# Mutating a minibinder against the Fe2+ transport protein FeoA

The target is the Fe2+ transport system protein FeoA from Armatimonadota.

Target sequence: MQEEKIIETACPATEEVCSLCCLQQGRSGRVLSVSGPNRCRLMELGFTSGAEVKVARKAAFGGPIEIELRSYRLSLRREEAEGIRVGVDTTDTPS

Starting minibinder, 65 residues: PRLIARERSGNYRIDVYRDRDELEIFVYDDNGEPVDYYLLRPLDPNADYRRVAREFIKRIIRILQ

Modelled complex:
Amino acid sequence: MQEEKIIETACPATEEVCSLCCLQQGRSGRVLSVSGPNRCRLMELGFTSGAEVKVARKAAFGGPIEIELRSYRLSLRREEAEGIRVGVDTTDTPS
Amino acid sequence: PRLIARERSGNYRIDVYRDRDELEIFVYDDNGEPVDYYLLRPLDPNADYRRVAREFIKRIIRILQ
């Protein structure tokens, strides 16, 4: 394990970007953008830039994903969640 | 399931049913045809389900406009 990164560049934000449908169960993220045919509908439901979301449960075999958003848990189809890009803080500790 | 909220918005009717800790929301057009559906569950175990339903209806009304 001798791989060393050069650390002379300014430390960027520790966010990683992924699709909401790929976020692991139990993890939280912050919405960056929404795309696809459900964009407007999802944005009106509260999936807007900066909104905090958490993947509460992922059903097996591509079934729906339960997302905690604001004060409730909303069931989304995988294709809807796929269009939601989220930033995930790699230094954040789930609690 | 019990009907806990109903709202009309333009040519649409929004019905919210409570089943245990879940809210099912049905949206119908003027002809009574279902045009949308939502399933959600309040996070707070002491939530006022009627209040949550009415707040969510406001979001649906914006979608329908």

All structures and binding effects here are computed, so treat them as plausible guesses rather than measurements.

## Candidate 1: L39→I/R41→I/L43→T

These binder residues lie along strand 4 and the following loop, making backbone hydrogen bonds with target S75, R73 and S71, respectively. Binder R41 also forms a salt bridge with target E66.

Predicted binding is much weaker than for the starting design, which remains the parent. No reliable bound arrangement emerges. The new β-branched side chains may disturb the strand pairing, but their effects cannot be separated.

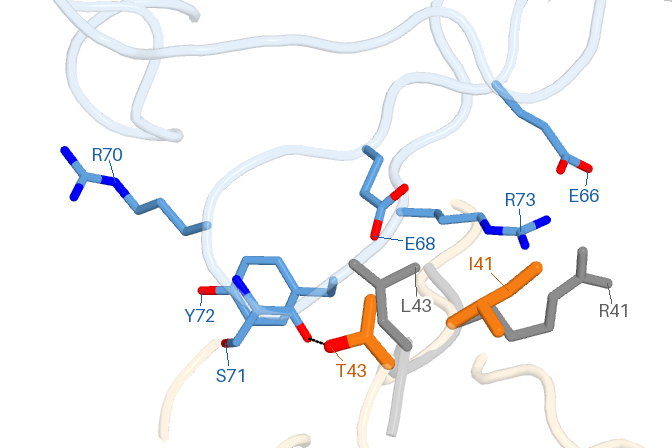
Binder L43→T and R41→I near target E66, E68 and R70 to R73, with old side chains gray, new ones orange and target residues blue. Dashes in these pictures mark polar contacts in a single prediction; a bond that most other predictions lack is treated as absent in the text.

## Candidate 2: D36→Q/R41→D/P42→H

On strand 4, binder D36 pairs with target R41, binder R41 pairs with target E66, and P42 grazes target S71 and Y72.

Computed binding drops sharply, and the binder's placement becomes uncertain. Plausible causes include removing both salt bridges and putting an acid near target E66.

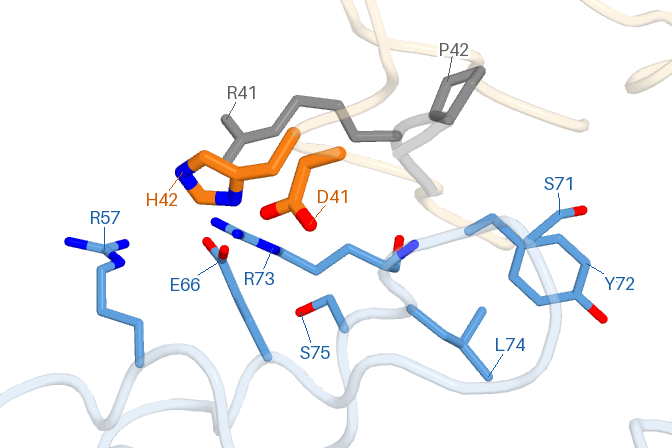
Binder R41→D and P42→H, overlaid on the parent's pose, near target E66, S71, Y72 and R73.

## Candidate 3: R59→K

R59, on the binder's helix, rests against target R70, bringing positive charges together.

The predicted effect is strongly positive, and this becomes the parent. K59 only brushes target E44, L45 and Y72. Since lysine keeps the charge and adds little contact, the gain probably comes from removing an awkwardly placed arginine, perhaps partly by easing repulsion.

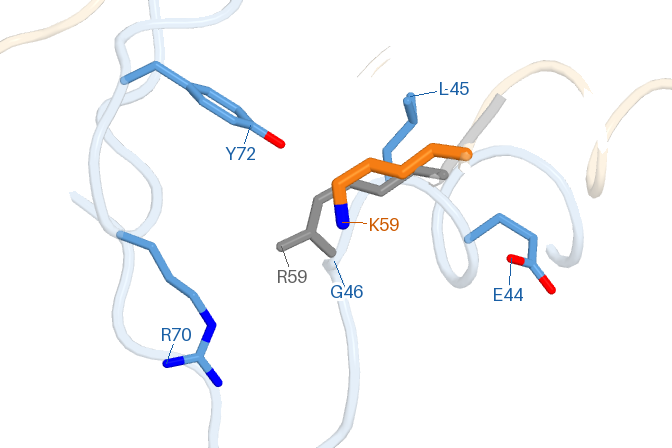
Binder R59→K among target E44, L45, R70 and Y72.

## Candidate 4: Y38→F

Binder Y38, on strand 4, lies against target R41 and L45 and hydrogen-bonds to that arginine.

Computed binding is essentially unchanged, so the parent stays. Phenylalanine loses the hydrogen bond but keeps the packing, suggesting that the ring matters more than the hydroxyl.

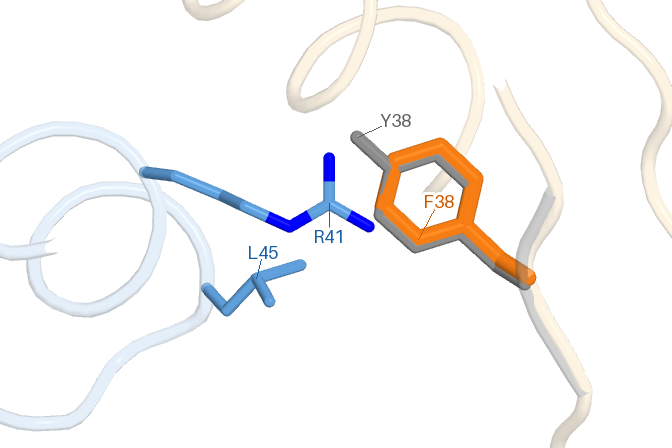
Binder Y38→F beside target R41 and L45.

## Candidate 5: L39→M/L40→G

Binder L39 pairs its backbone with target S75, while L40 sits against target Y72 and L74.

This candidate badly underperforms in silico, with no dependable docking. Glycine is my main suspect, since it removes a hydrophobic side chain and loosens the strand, although methionine may contribute.

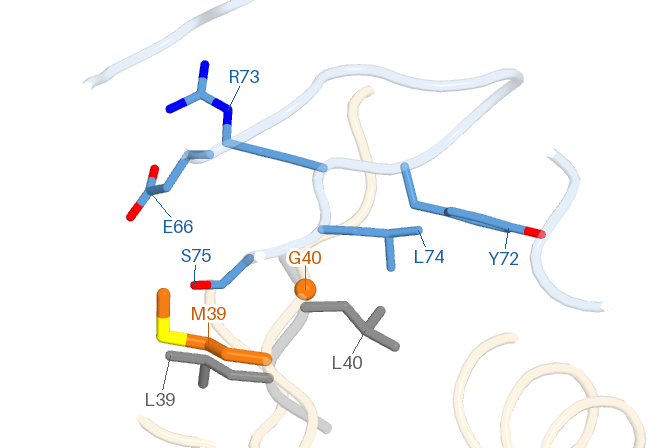
Binder L39→M and L40→G opposite target Y72 to S75.

## Candidate 6: Y38→F/L39→V/K59→R

In the parent, Y38 contacts target R41 and L45, L39 pairs with target S75, and K59 makes only glancing contact.

Predicted binding is far weaker. F38 and V39 keep the packing and backbone pairing, while R59 hydrogen-bonds to the backbone of target E44. Candidates 3 and 4 point toward the restored arginine as the cause, though its contacts here do not explain the loss.

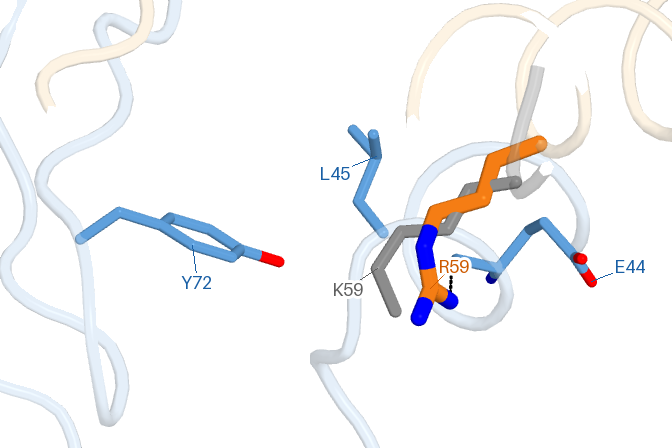
Binder K59→R near target E44, L45 and Y72.

## Candidate 7: R41→Y/K59→H/I63→G

Binder R41 bridges to target E66 and pairs with the backbone of target R73. On the helix, K59 skims the surface and I63 nestles against target R41, E44 and L45.

Computed binding goes down steeply, leaving no trustworthy complex. Glycine plausibly costs both packing and helix stability, but the other mutations could share the blame.

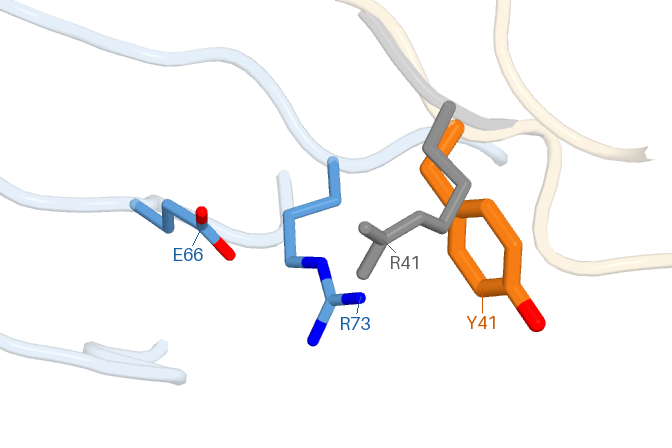
Binder R41→Y beside target E66 and R73.

## Candidate 8: Y38→W/L40→K/K59→R

Binder Y38 and L40 together cover target R41, L45, Y72 and L74, with K59 at the margin.

The predicted effect is strongly negative, and the binding geometry is unresolved. Each mutation offers a possible reason: tryptophan adds bulk, lysine brings charge to a hydrophobic patch, and arginine reverses the earlier gain at 59.

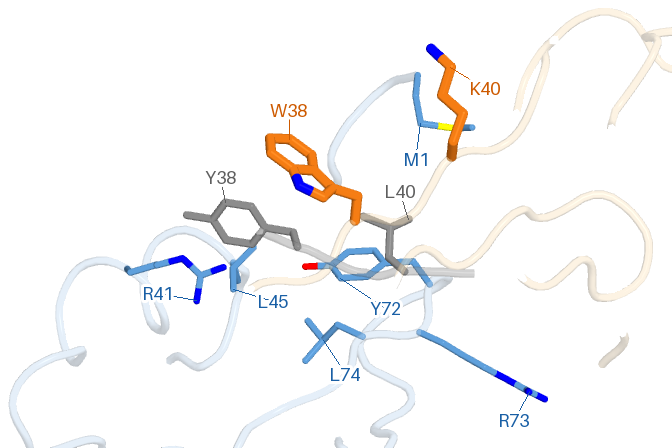
Binder Y38→W and L40→K near target R41, L45, Y72 and L74.

## Candidate 9: L39→V/L43→F

Binder L39 touches target S75. Loop residue L43 lies against target E68, S71 and Y72 and shares a backbone hydrogen bond with S71.

Predicted binding holds level, and neither mutation is kept. Both backbone bonds survive. V39 loses its packing against target S75, F43 additionally reaches target R70 and R73, and binder R41 now leans on target R73. Either the changes offset each other or these side-chain contacts count for little.

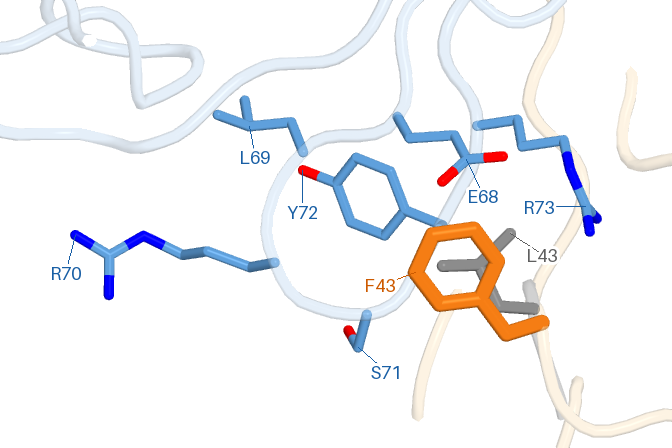
Binder L43→F alongside target E68 to R73.

## Candidate 10: Y38→E/L40→D

Acids replace the binder ring that covers target R41 and L45 and the leucine that meets target Y72 and L74.

Computed binding falls far below the parent's, with no convincing placement. Despite the nearby target arginines, this patch seems to need nonpolar cover, and stripping water from carboxylates is costly.

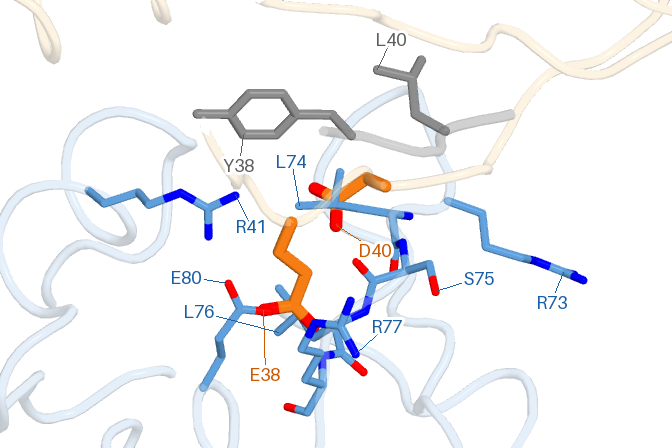
Binder Y38→E and L40→D, overlaid on the parent's pose, near target R41 and R73 to R77.

## Candidate 11: R41→T/R62→N

Binder R41 forms a salt bridge with target E66 but also sits near the positive target R73. On the helix, R62 forms a salt bridge with target E44.

The pair outperforms the parent in silico and is carried forward, although both bridges disappear. T41 keeps the backbone bond to target R73 and packs against it, while N62 touches and hydrogen-bonds to target E44. Threonine suits strands and avoids charge repulsion, which may explain the gain, though this candidate alone cannot assign credit.

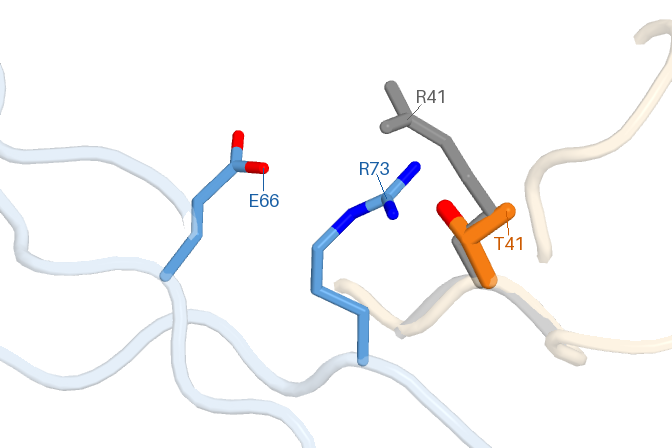
Binder R41→T beside target E66 and R73.

## Candidate 12: Y38→F/L40→V/R51→K

Binder Y38 contacts target R41 and L45, and L40 contacts target Y72 and L74. Helix residue R51 has no consistent contact with the target.

Predicted binding is stronger, making this the new parent. F38 and V40 retain the same packing partners, the tyrosine hydrogen bond is gone, and K51 stays out of the interface. The contacts do not explain the improvement. Valine's preference for strands might help, but Y38→F was neutral alone and neither other mutation is isolated.

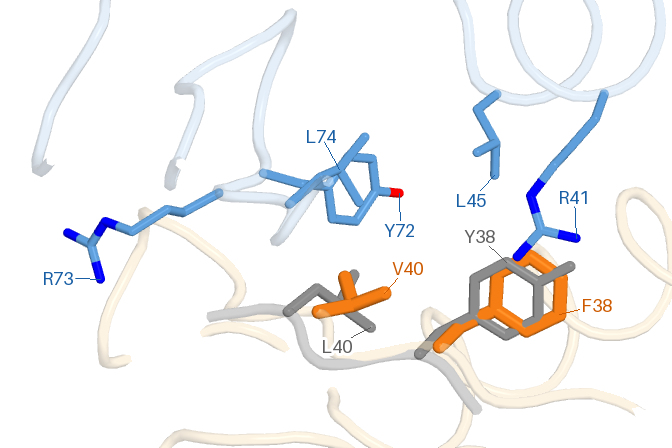
Binder L40→V and Y38→F facing target R41, L45, Y72 and L74.

## Candidate 13: D15→E/N62→R

Binder D15, on strand 2, makes no lasting target contact, whereas N62 hydrogen-bonds to target E44.

The predicted effect is neutral, so the parent stands. E15 gains no contact, and R62 restores the salt bridge. Either interaction with target E44 appears adequate, which suggests that T41 drove the gain in candidate 11.

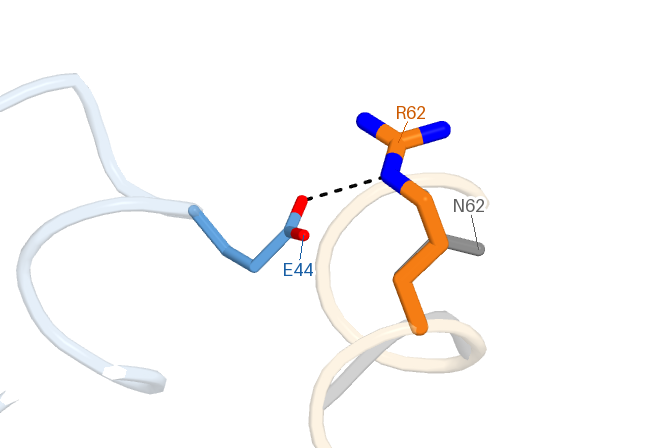
Binder N62→R next to target E44.

## Candidate 14: D15→E/Y49→F

Neither binder D15 on strand 2 nor Y49 on the helix steadily engages the target.

Computed binding hardly moves, and the mutations are dropped. Both replacements are conservative and remain outside the interface, which probably accounts for the flat result.

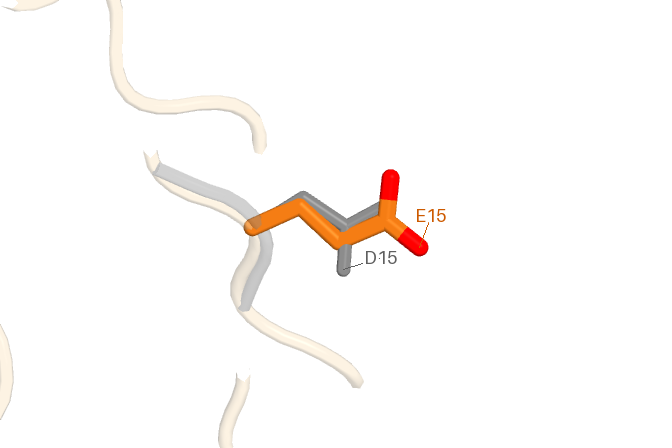
Binder D15→E, with no target residue close enough to draw.

## Candidate 15: P1→G/D21→N/N62→R

Binder P1 and D21 are loop residues without persistent target contacts, and N62 meets target E44.

In silico, this performs about like the parent, which is retained. G1 and N21 pick up no contacts, while R62 again forms its salt bridge. An exposed ion pair may simply offer little over a neutral hydrogen bond.

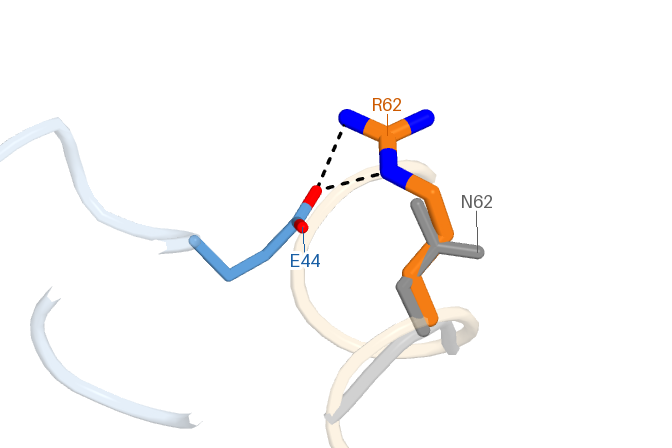
Binder N62→R with target E44.

## Candidate 16: L39→I/T41→R

Binder L39 and T41 pack against target S75 and R73, respectively, and hydrogen-bond to their backbones.

Predicted binding is weaker, so the parent is kept. The backbone bonds persist, but I39 loses the packing against target S75. Binder R41 regains its bridge to target E66 along with its proximity to target R73. That fits the idea that arginine costs more than it earns here, although isoleucine may contribute.

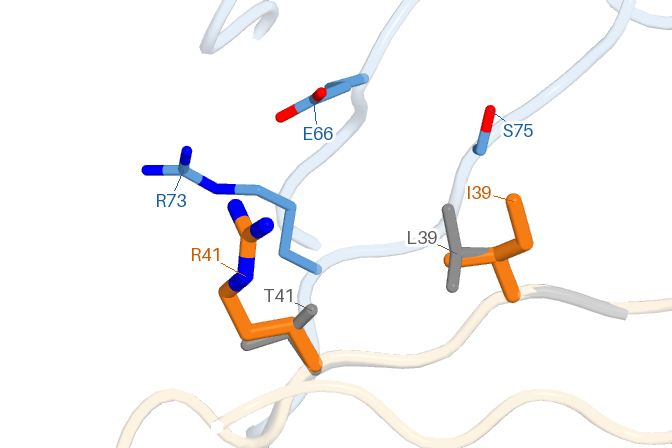
Binder T41→R and L39→I near target E66, R73 and S75.

## The final design and what FeoA wants from a binder

The best design overall is candidate 12, carrying Y38→F/L40→V/R41→T/R51→K/R59→K/R62→N. Its predicted binding is much stronger than the starting design's, and its interface is modelled with confidence.

Final sequence: PRLIARERSGNYRIDVYRDRDELEIFVYDDNGEPVDYFLVTPLDPNADYRKVAREFIKKIINILQ

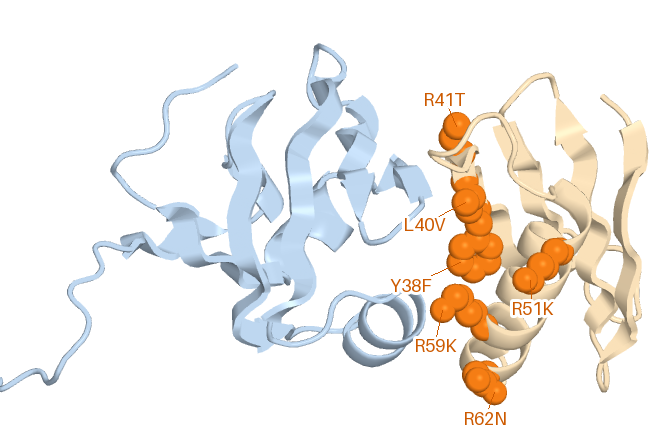
The final complex, with the target pale blue, the binder pale orange and side chains that differ from the start as orange spheres.

The predictions favor a binder strand that pairs with the target's own, using the backbones of positions 39, 41 and 43 to meet target S75, R73 and S71. Beside it, they favor nonpolar cover for target L45, Y72 and L74: phenylalanine or tyrosine at 38, valine or leucine at 40, and F56 and I63 from the helix. Binder D36 adds a salt bridge to target R41. The roles of D36, F56 and I63 rest mainly on modelled contacts, since none is mutated alone.

Around that core, the predictions prefer a small, neutral threonine at binder position 41 and lysine over arginine at 59. Position 62 accepts asparagine or arginine as a partner for target E44, and position 43 appears to take leucine or phenylalanine.

They argue against arginine at binder positions 41 and 59, charges at 38 or 40, and glycine at 40 or 63, although only the preference at 59 comes from a single mutation. Added salt bridges and hydrogen bonds do not reliably raise computed binding here, so preserve the strand pairing and hydrophobic cover first.